The nanobody studied here covers a surface on a polymerase nucleotidyl transferase domain-containing protein from unclassified Elusimicrobiota. Strands, helices and loops all contribute to this site, which mixes aromatic and aliphatic side chains with polar and charged ones.

The target sequence, possibly a single domain of the protein, is: MSKKINRKIKQYLKEINSLLPIKYAYVFGSYMNKHYDPLASDIDIAIFSNTINIKNRHDYTKMCIKSIFKYHLDIQPLLFNTRDLVATGNTFIEQEIKTRGHKIWG

The starting nanobody, or binder, is: EVQLQASGGGLVQAGGSLRLSCAASRSISSMFMMGWYRQAPGKQRELVASIFPDGHAFYPDSVKGRFAISRDNAENTVYLQMNSLKPEDTAVYYCNTMTYGGQDFWGQGTQVTVSS

Predicted complex (target, then binder):
């Protein structure tokens, strides 16, 4: 089950990468739980790209959401600039993404 | 340079509800994300809710379905609605923002105590 879901996530990311260059991506949140329930749980994906900034994130987020329907997964994309991955003052990225998450791209 | 004022804590019986508020000294529409963390004595500060500029909210499993974060850009305020409270939710609750560029800013805490 998780191997099949991971394959679908990577297919999704490959599609997104053709439109928004992805440097790194992490799955985190409920998907990392031992008892993940695909019917009730979101798949939170943090996408890091050098392209993302304050002005364009909203439009790219809409693009990422529009691409989800064909994978039949409840994907929640969160878009960051790649520099935010190395920022030492970002508690959410350090705890929820880097510590509790799993890198699935890059 | 961003000041955050958290309020709304107190004593409540298990099963009850509280609503926390976090007022910001600057426009919250210019913040990358805002959130609530909590810290019980002897434990690390942990995330309980985050909200992104587009309205997407993220919750850890321990509070998902019981807590709801929301924002009011006109009032420069972020809220945490806490329902079905448990003694395990007893902690000091801190609001937080991250600016574009990754720098965190923190408010002072507000105590939430849930009695059995």
């Amino acid at each position: 089950m998780s191997k099949k879901i991971n394959r679908k996530i990577k297919q999704y990311l490959k599609e997104i990468n053709s439109l928004l260059p992805i440097k790194y991506a992490y799955v985190f949140g409920s998907y990392m739980n031992k008892h993940y329930d695909p019917l009730a749980s979101d798949i939170d994906i943090a996408i890091f790209s050098n392209t993302i900034n304050i002005k364009n994130r909203h439009d790219y987020t809409k693009m990422c959401i529009k691409s989800i329907f064909k994978y039949h997964l409840d994907i929640q994309p969160l878009l960051f600039n790649t520099r935010d991955l190395v920022a030492t003052g970002n508690t959410f990225i350090e705890q929820e993404i880097k510590t509790r998450g799993h890198k699935i791209w890059g | 340079e961003v000041q955050l004022q958290a309020s709304g804590g107190g004593l409540v019986q298990a099963g009850g509800s509280l609503r926390l508020s976090c007022a910001a000294s600057r426009s919250i529409s210019s913040m990358f994300m805002m959130g609530w963390y909590r810290q019980a004595p002897g434990k690390q500060r942990e995330l309980v809710a985050s909200i992104f500029p587009d309205g997407h909210a993220f919750y850890p499993d321990s509070v998902k379905g019981r807590f709801a974060i929301s924002r009011d850009n006109a009032e420069n305020t972020v809220y945490l609605q806490m329902n079905s409270l448990k003694p395990e939710d007893t902690a000091v609750y801190y609001c937080n923002t991250m600016t574009y560029g990754g720098q965190d800013f923190w408010g002072q805490g507000t105590q939430v105590t849930v009695s059995s």

Residues are numbered sequentially along each chain, not by an antibody scheme. Every structure and outcome below reflects a computational model's picture of the interface, and none is measured in a laboratory. Each variant is made from, and compared with, the best design so far, called the incumbent.

## Variant 1: F52L+F58L

Both mutations replace CDR2 phenylalanines. The binder's F52 rests on the target's L78 and F80, while its F58 covers the target's F28, G29, D44 and F92. With two leucines, predicted affinity is far lower. No reliable binding mode emerges, perhaps because leucine cannot fill the space of a flat ring, though the two losses cannot be separated.

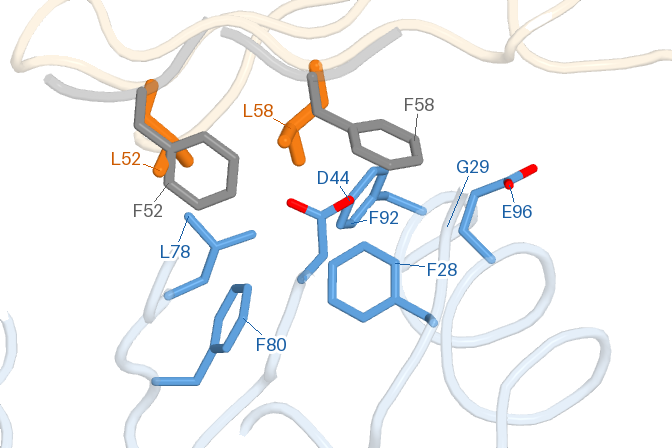
F52L+F58L near the target's F28, L78, F80 and F92, with old side chains in gray, new ones in orange and target residues in blue. In every panel, a dashed line is a polar contact in that particular model; the discussion ignores those that don't recur across predictions.

## Variant 2: S50G+D104N

The binder's S50, in CDR2, touches the target's F92, and its D104, in CDR3, hydrogen-bonds to the backbone and side chain of the target's T91. The pair of mutations is predicted to be harmful, and the placement of the nanobody becomes uncertain. Either the lost serine side chain or the lost negative charge could be responsible.

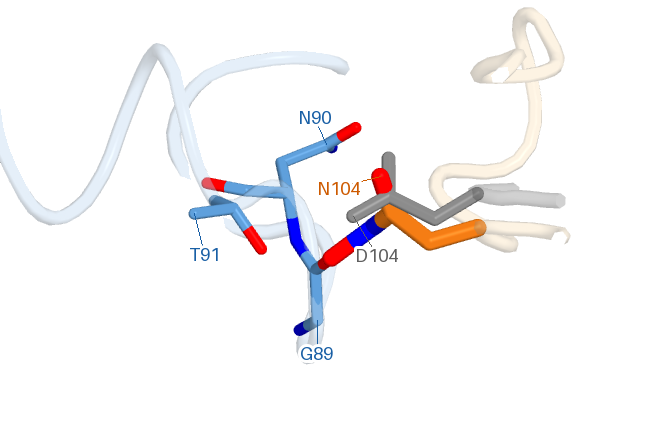
D104N beside the target's G89, N90 and T91.

## Variant 3: S50K

Here the small serine against the target's F92 becomes lysine. The predicted effect is negative, with no dependable pose to inspect. A long, charged side chain is plausibly hard to accommodate next to that ring.

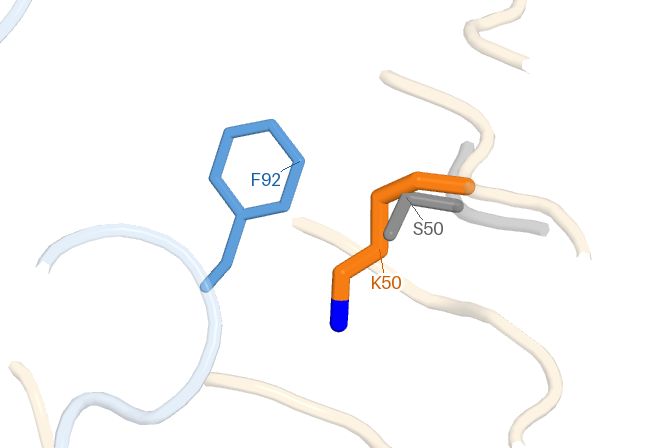
S50K beside the target's F92.

## Variant 4: F58W

This mutation enlarges the binder ring lying over the target's F28, G29, D44 and F92. Predicted affinity is lower. The complex no longer settles into a convincing arrangement, which suggests that the indole is too bulky for this site.

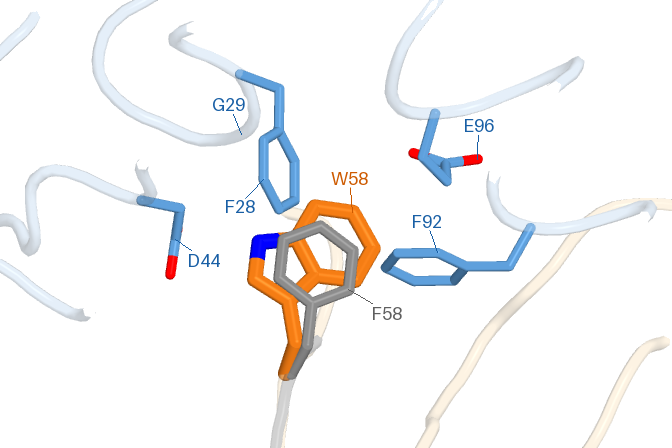
F58W, laid onto the earlier design's pose, near the target's F28, G29, D44, F92 and E96.

## Variant 5: D104E

The binder's aspartate, which packs against the target's G89 and T91 and hydrogen-bonds to the latter, is lengthened by one methylene. This is predicted to be helpful, and the variant becomes the incumbent. E104 keeps the bonds to the backbone and side chain of T91 without gaining a partner. The contacts leave the gain unexplained, although a longer reach may let the carboxylate bond with less strain.

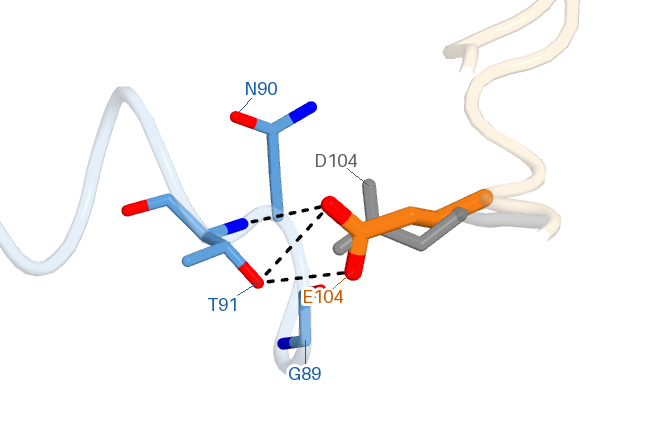
D104E beside the target's G89, N90 and T91.

## Variant 6: D54L+Y100S

The binder's D54, in CDR2, only grazes the target's T61, and its Y100, in CDR3, leans on the target's I54. Predicted affinity is essentially unchanged, so neither mutation is kept. L54 packs against the target's H58 and T61, and S100 still reaches I54, but the binder's D61 and K64 lose their hydrogen bonds to the target's S30. Gains and losses may cancel.

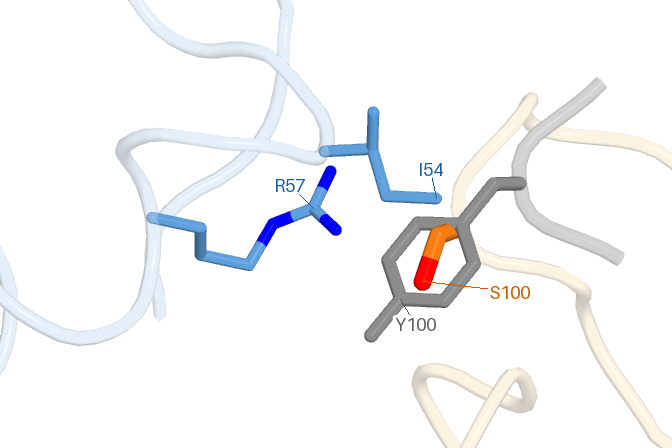
Y100S near the target's I54 and R57.

## Variant 7: F32M+F58W

In CDR1, the binder's F32 lies against the target's R57 and F80. Its F58 now touches the target's E96 as well as F28, G29, D44 and F92. The predicted effect of replacing both is strongly negative, and no trustworthy pose remains. F58W alone gave a smaller decline, so F32M probably adds to the damage, although that comparison involves an earlier incumbent.

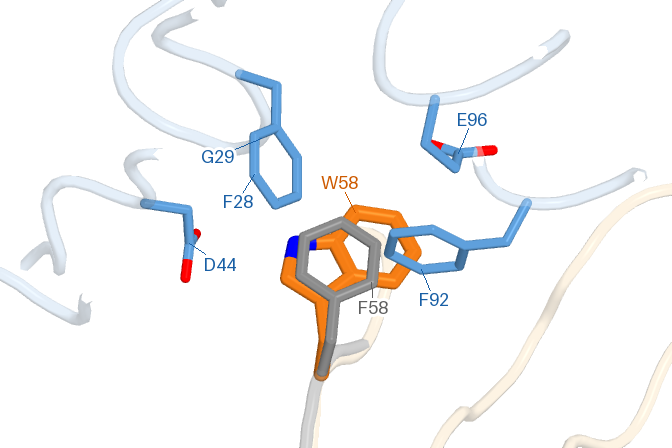
F58W, laid onto the earlier design's pose, with the target's F28, G29, D44, F92 and E96.

## Variant 8: Y100Q

Glutamine replaces the binder tyrosine that touches the target's I54. Predicted affinity is higher, and the new incumbent carries Y100Q with D104E. Q100 retains the I54 contact and hydrogen-bonds to the target's R57 through both backbone and side chain. Nearby, the binder's M98 shifts from the target's N90 to F80 and D84, while the bonds to the target's S30 disappear. A flexible amide seems to engage the arginine better than either a stiff phenol or a short serine.

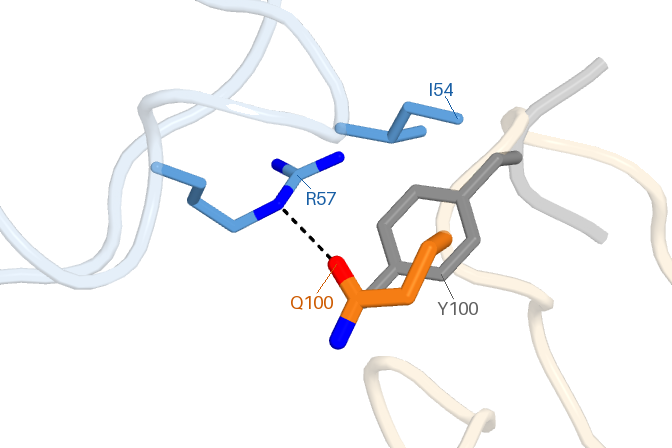
Y100Q with the target's I54 and R57.

## Variant 9: H56Y

The binder's H56, in CDR2, hydrogen-bonds to the target's D44 and packs on Q76. Changing it to tyrosine is predicted to be harmless but no help, and the incumbent stands. Y56 makes the same contacts, so one polar ring apparently substitutes for the other.

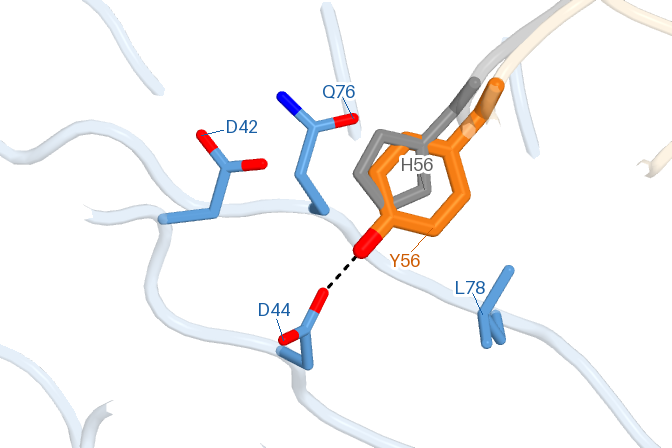
H56Y among the target's D42, D44, Q76 and L78.

## Variant 10: F32V

A small, branched side chain replaces the binder ring that packs on the target's R57 and F80. The predicted effect is large and negative. V32 holds only a backbone hydrogen bond to R57, and the binder's Q100 loses its side-chain bond to that arginine. Some contacts appear elsewhere, including the binder's F52 on F80, but they do not seem to compensate. The phenyl ring may both cover F80 and help position R57.

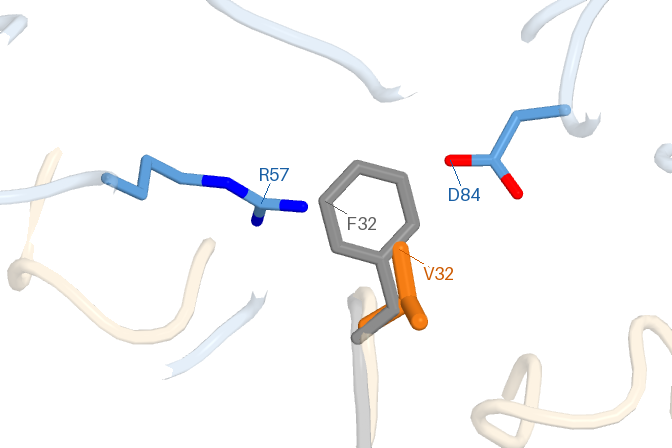
F32V, with the old binder laid onto the new pose, near the target's R57 and D84.

## Variant 11: H56Y+G102M

The binder's H56 again starts out against the target's D44 and Q76, while its G102, in CDR3, scarcely reaches the target's D84. Together the mutations are predicted to be helpful, and both enter the incumbent. M102 packs on the target's F80 and D84, taking over from the binder's M98, which returns to N90. Y56 keeps the histidine's contacts and adds packing and a hydrogen bond with the target's D42. Since H56Y alone was neutral, the methionine is the likelier source of the gain, probably by burying more of F80, though the two may cooperate.

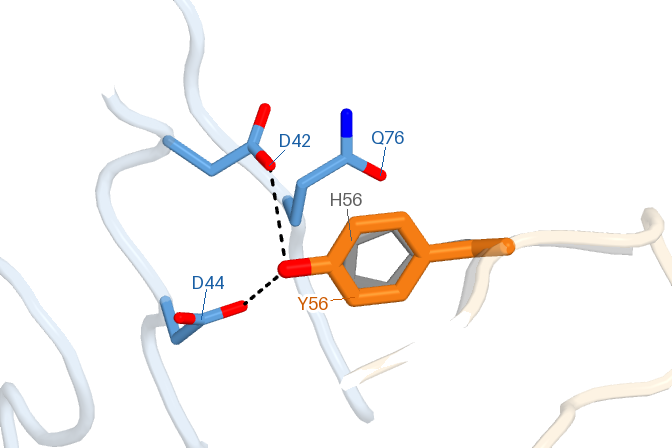
H56Y with the target's D42, D44 and Q76.

## Variant 12: F58Y

This mutation adds a hydroxyl to the binder ring on the target's F28, G29, D44 and E96. Predicted affinity stays about level, and the phenylalanine is retained. Y58 preserves that packing, touches the target's F92 and hydrogen-bonds to E96, while the binder's Y56 loses its bond to D42. The site seems to accept a hydroxyl more readily than the larger ring system of tryptophan.

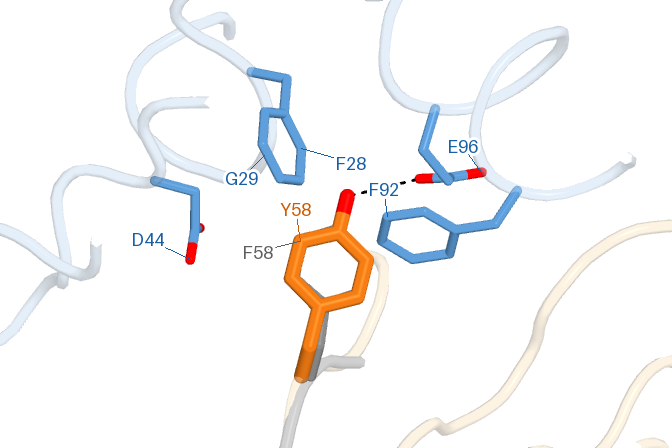
F58Y over the target's F28, G29, D44, F92 and E96.

## Variant 13: F52Y

The same substitution is made at the binder's F52, which now sits on the target's L78 and F92. Predicted affinity is lower. Y52 keeps L78 and forms a hydrogen bond to the target's D44, but loses F92. The polar bond may draw the ring away from more valuable hydrophobic packing.

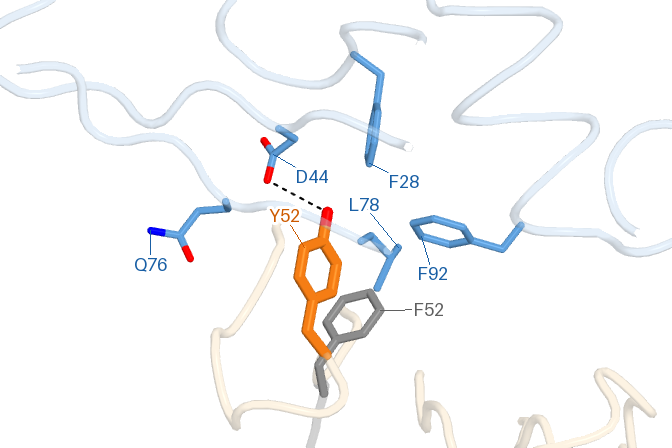
F52Y among the target's F28, D44, Q76, L78 and F92.

## Variant 14: G101S

The binder's G101, in CDR3, only brushes the target's I54. The predicted effect of serine is neutral, and the mutation is not carried forward. S101 is just as marginal a contact, so its hydroxyl seems to find no partner on the target.

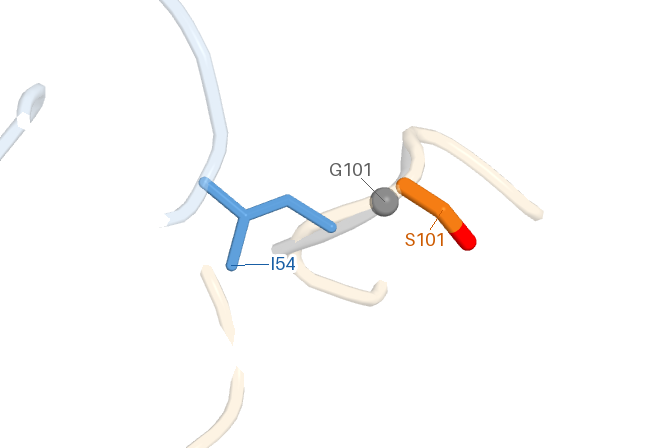
G101S near the target's I54.

## Variant 15: M33L+M98H

The binder's M33, in CDR1, packs on the target's F92, and its M98, in CDR3, on the target's N90. Exchanging both is predicted to be harmful. L33 still touches F92, and H98 adds a hydrogen bond to N90. However, the binder's Y56 loses its packing on the target's D42, Q100 its backbone bond to R57, and E104 its packing on N90. The less flexible side chains may shift the fit, but neither can be blamed individually.

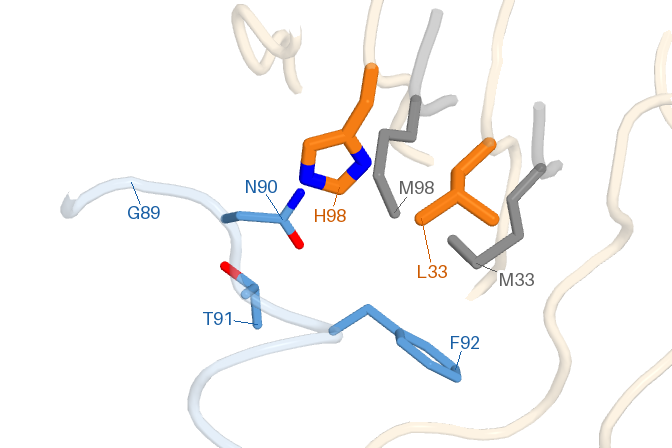
M33L+M98H beside the target's G89, N90, T91 and F92.

## Variant 16: F32V

Valine is tried again, now alongside Y56 and M102, in place of the binder ring on the target's R57 and F80. Predicted affinity is once more far lower. V32 makes no stable contact, the binder's Q100 loses its backbone bond to R57, and its Y56 leaves the target's D42. Packing from M102 on F80 apparently cannot replace that of the phenylalanine.

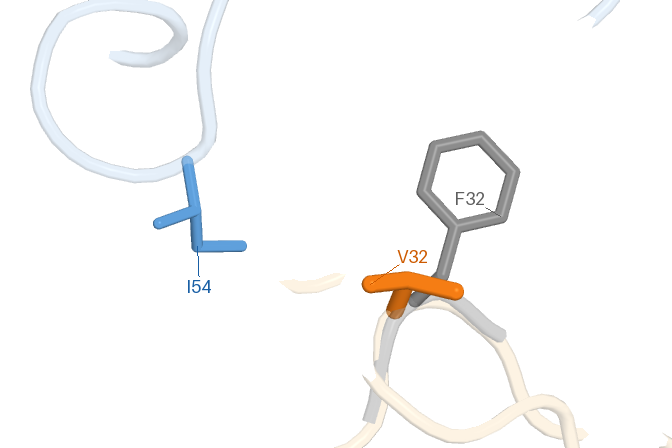
F32V, with the old binder laid onto the new pose, near the target's I54.

## What the predictions favor

The best design is variant 11, which carries H56Y+Y100Q+G102M+D104E. Its predicted affinity is far higher than that of the starting nanobody, although the modelled interface is only moderately certain.

Its sequence is: EVQLQASGGGLVQAGGSLRLSCAASRSISSMFMMGWYRQAPGKQRELVASIFPDGYAFYPDSVKGRFAISRDNAENTVYLQMNSLKPEDTAVYYCNTMTQGMQEFWGQGTQVTVSS

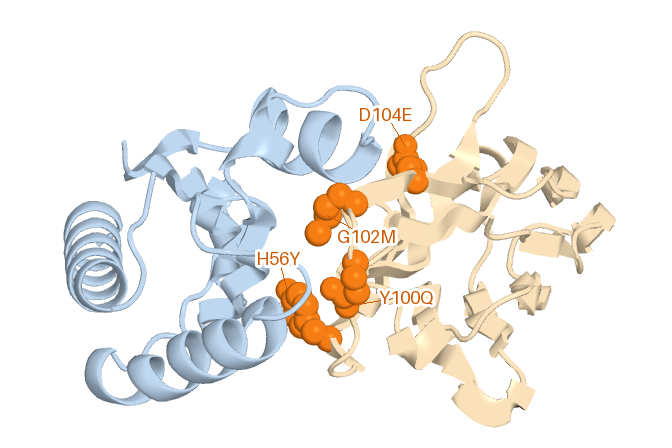
The whole final complex, with the target in pale blue, the binder in pale orange and the side chains that differ from the start as orange spheres.

The predictions favor an aromatic core in the binder: phenylalanine at 32 against the target's R57 and F80, phenylalanine at 52 against L78 and F92, and phenylalanine or tyrosine at 58 over F28 and G29. In CDR3, they favor glutamine at 100 to bond with the target's R57, glutamate at 104 to bond with T91, and probably methionine at 102 to cover F80. Binder position 56 accepts histidine or tyrosine facing the target's D44. The framework residues Y37, L47 and W106, never varied, pack on the target's helix around T91 and F92.

The predictions argue against shrinking the binder's F32 to valine, enlarging F58 to tryptophan, adding a hydroxyl to F52 or putting lysine at 50. They also disfavor F52L+F58L, S50G+D104N and M33L+M98H, which were tested only as pairs. On this surface, new hydrogen bonds appear most useful when they leave the aromatic packing intact.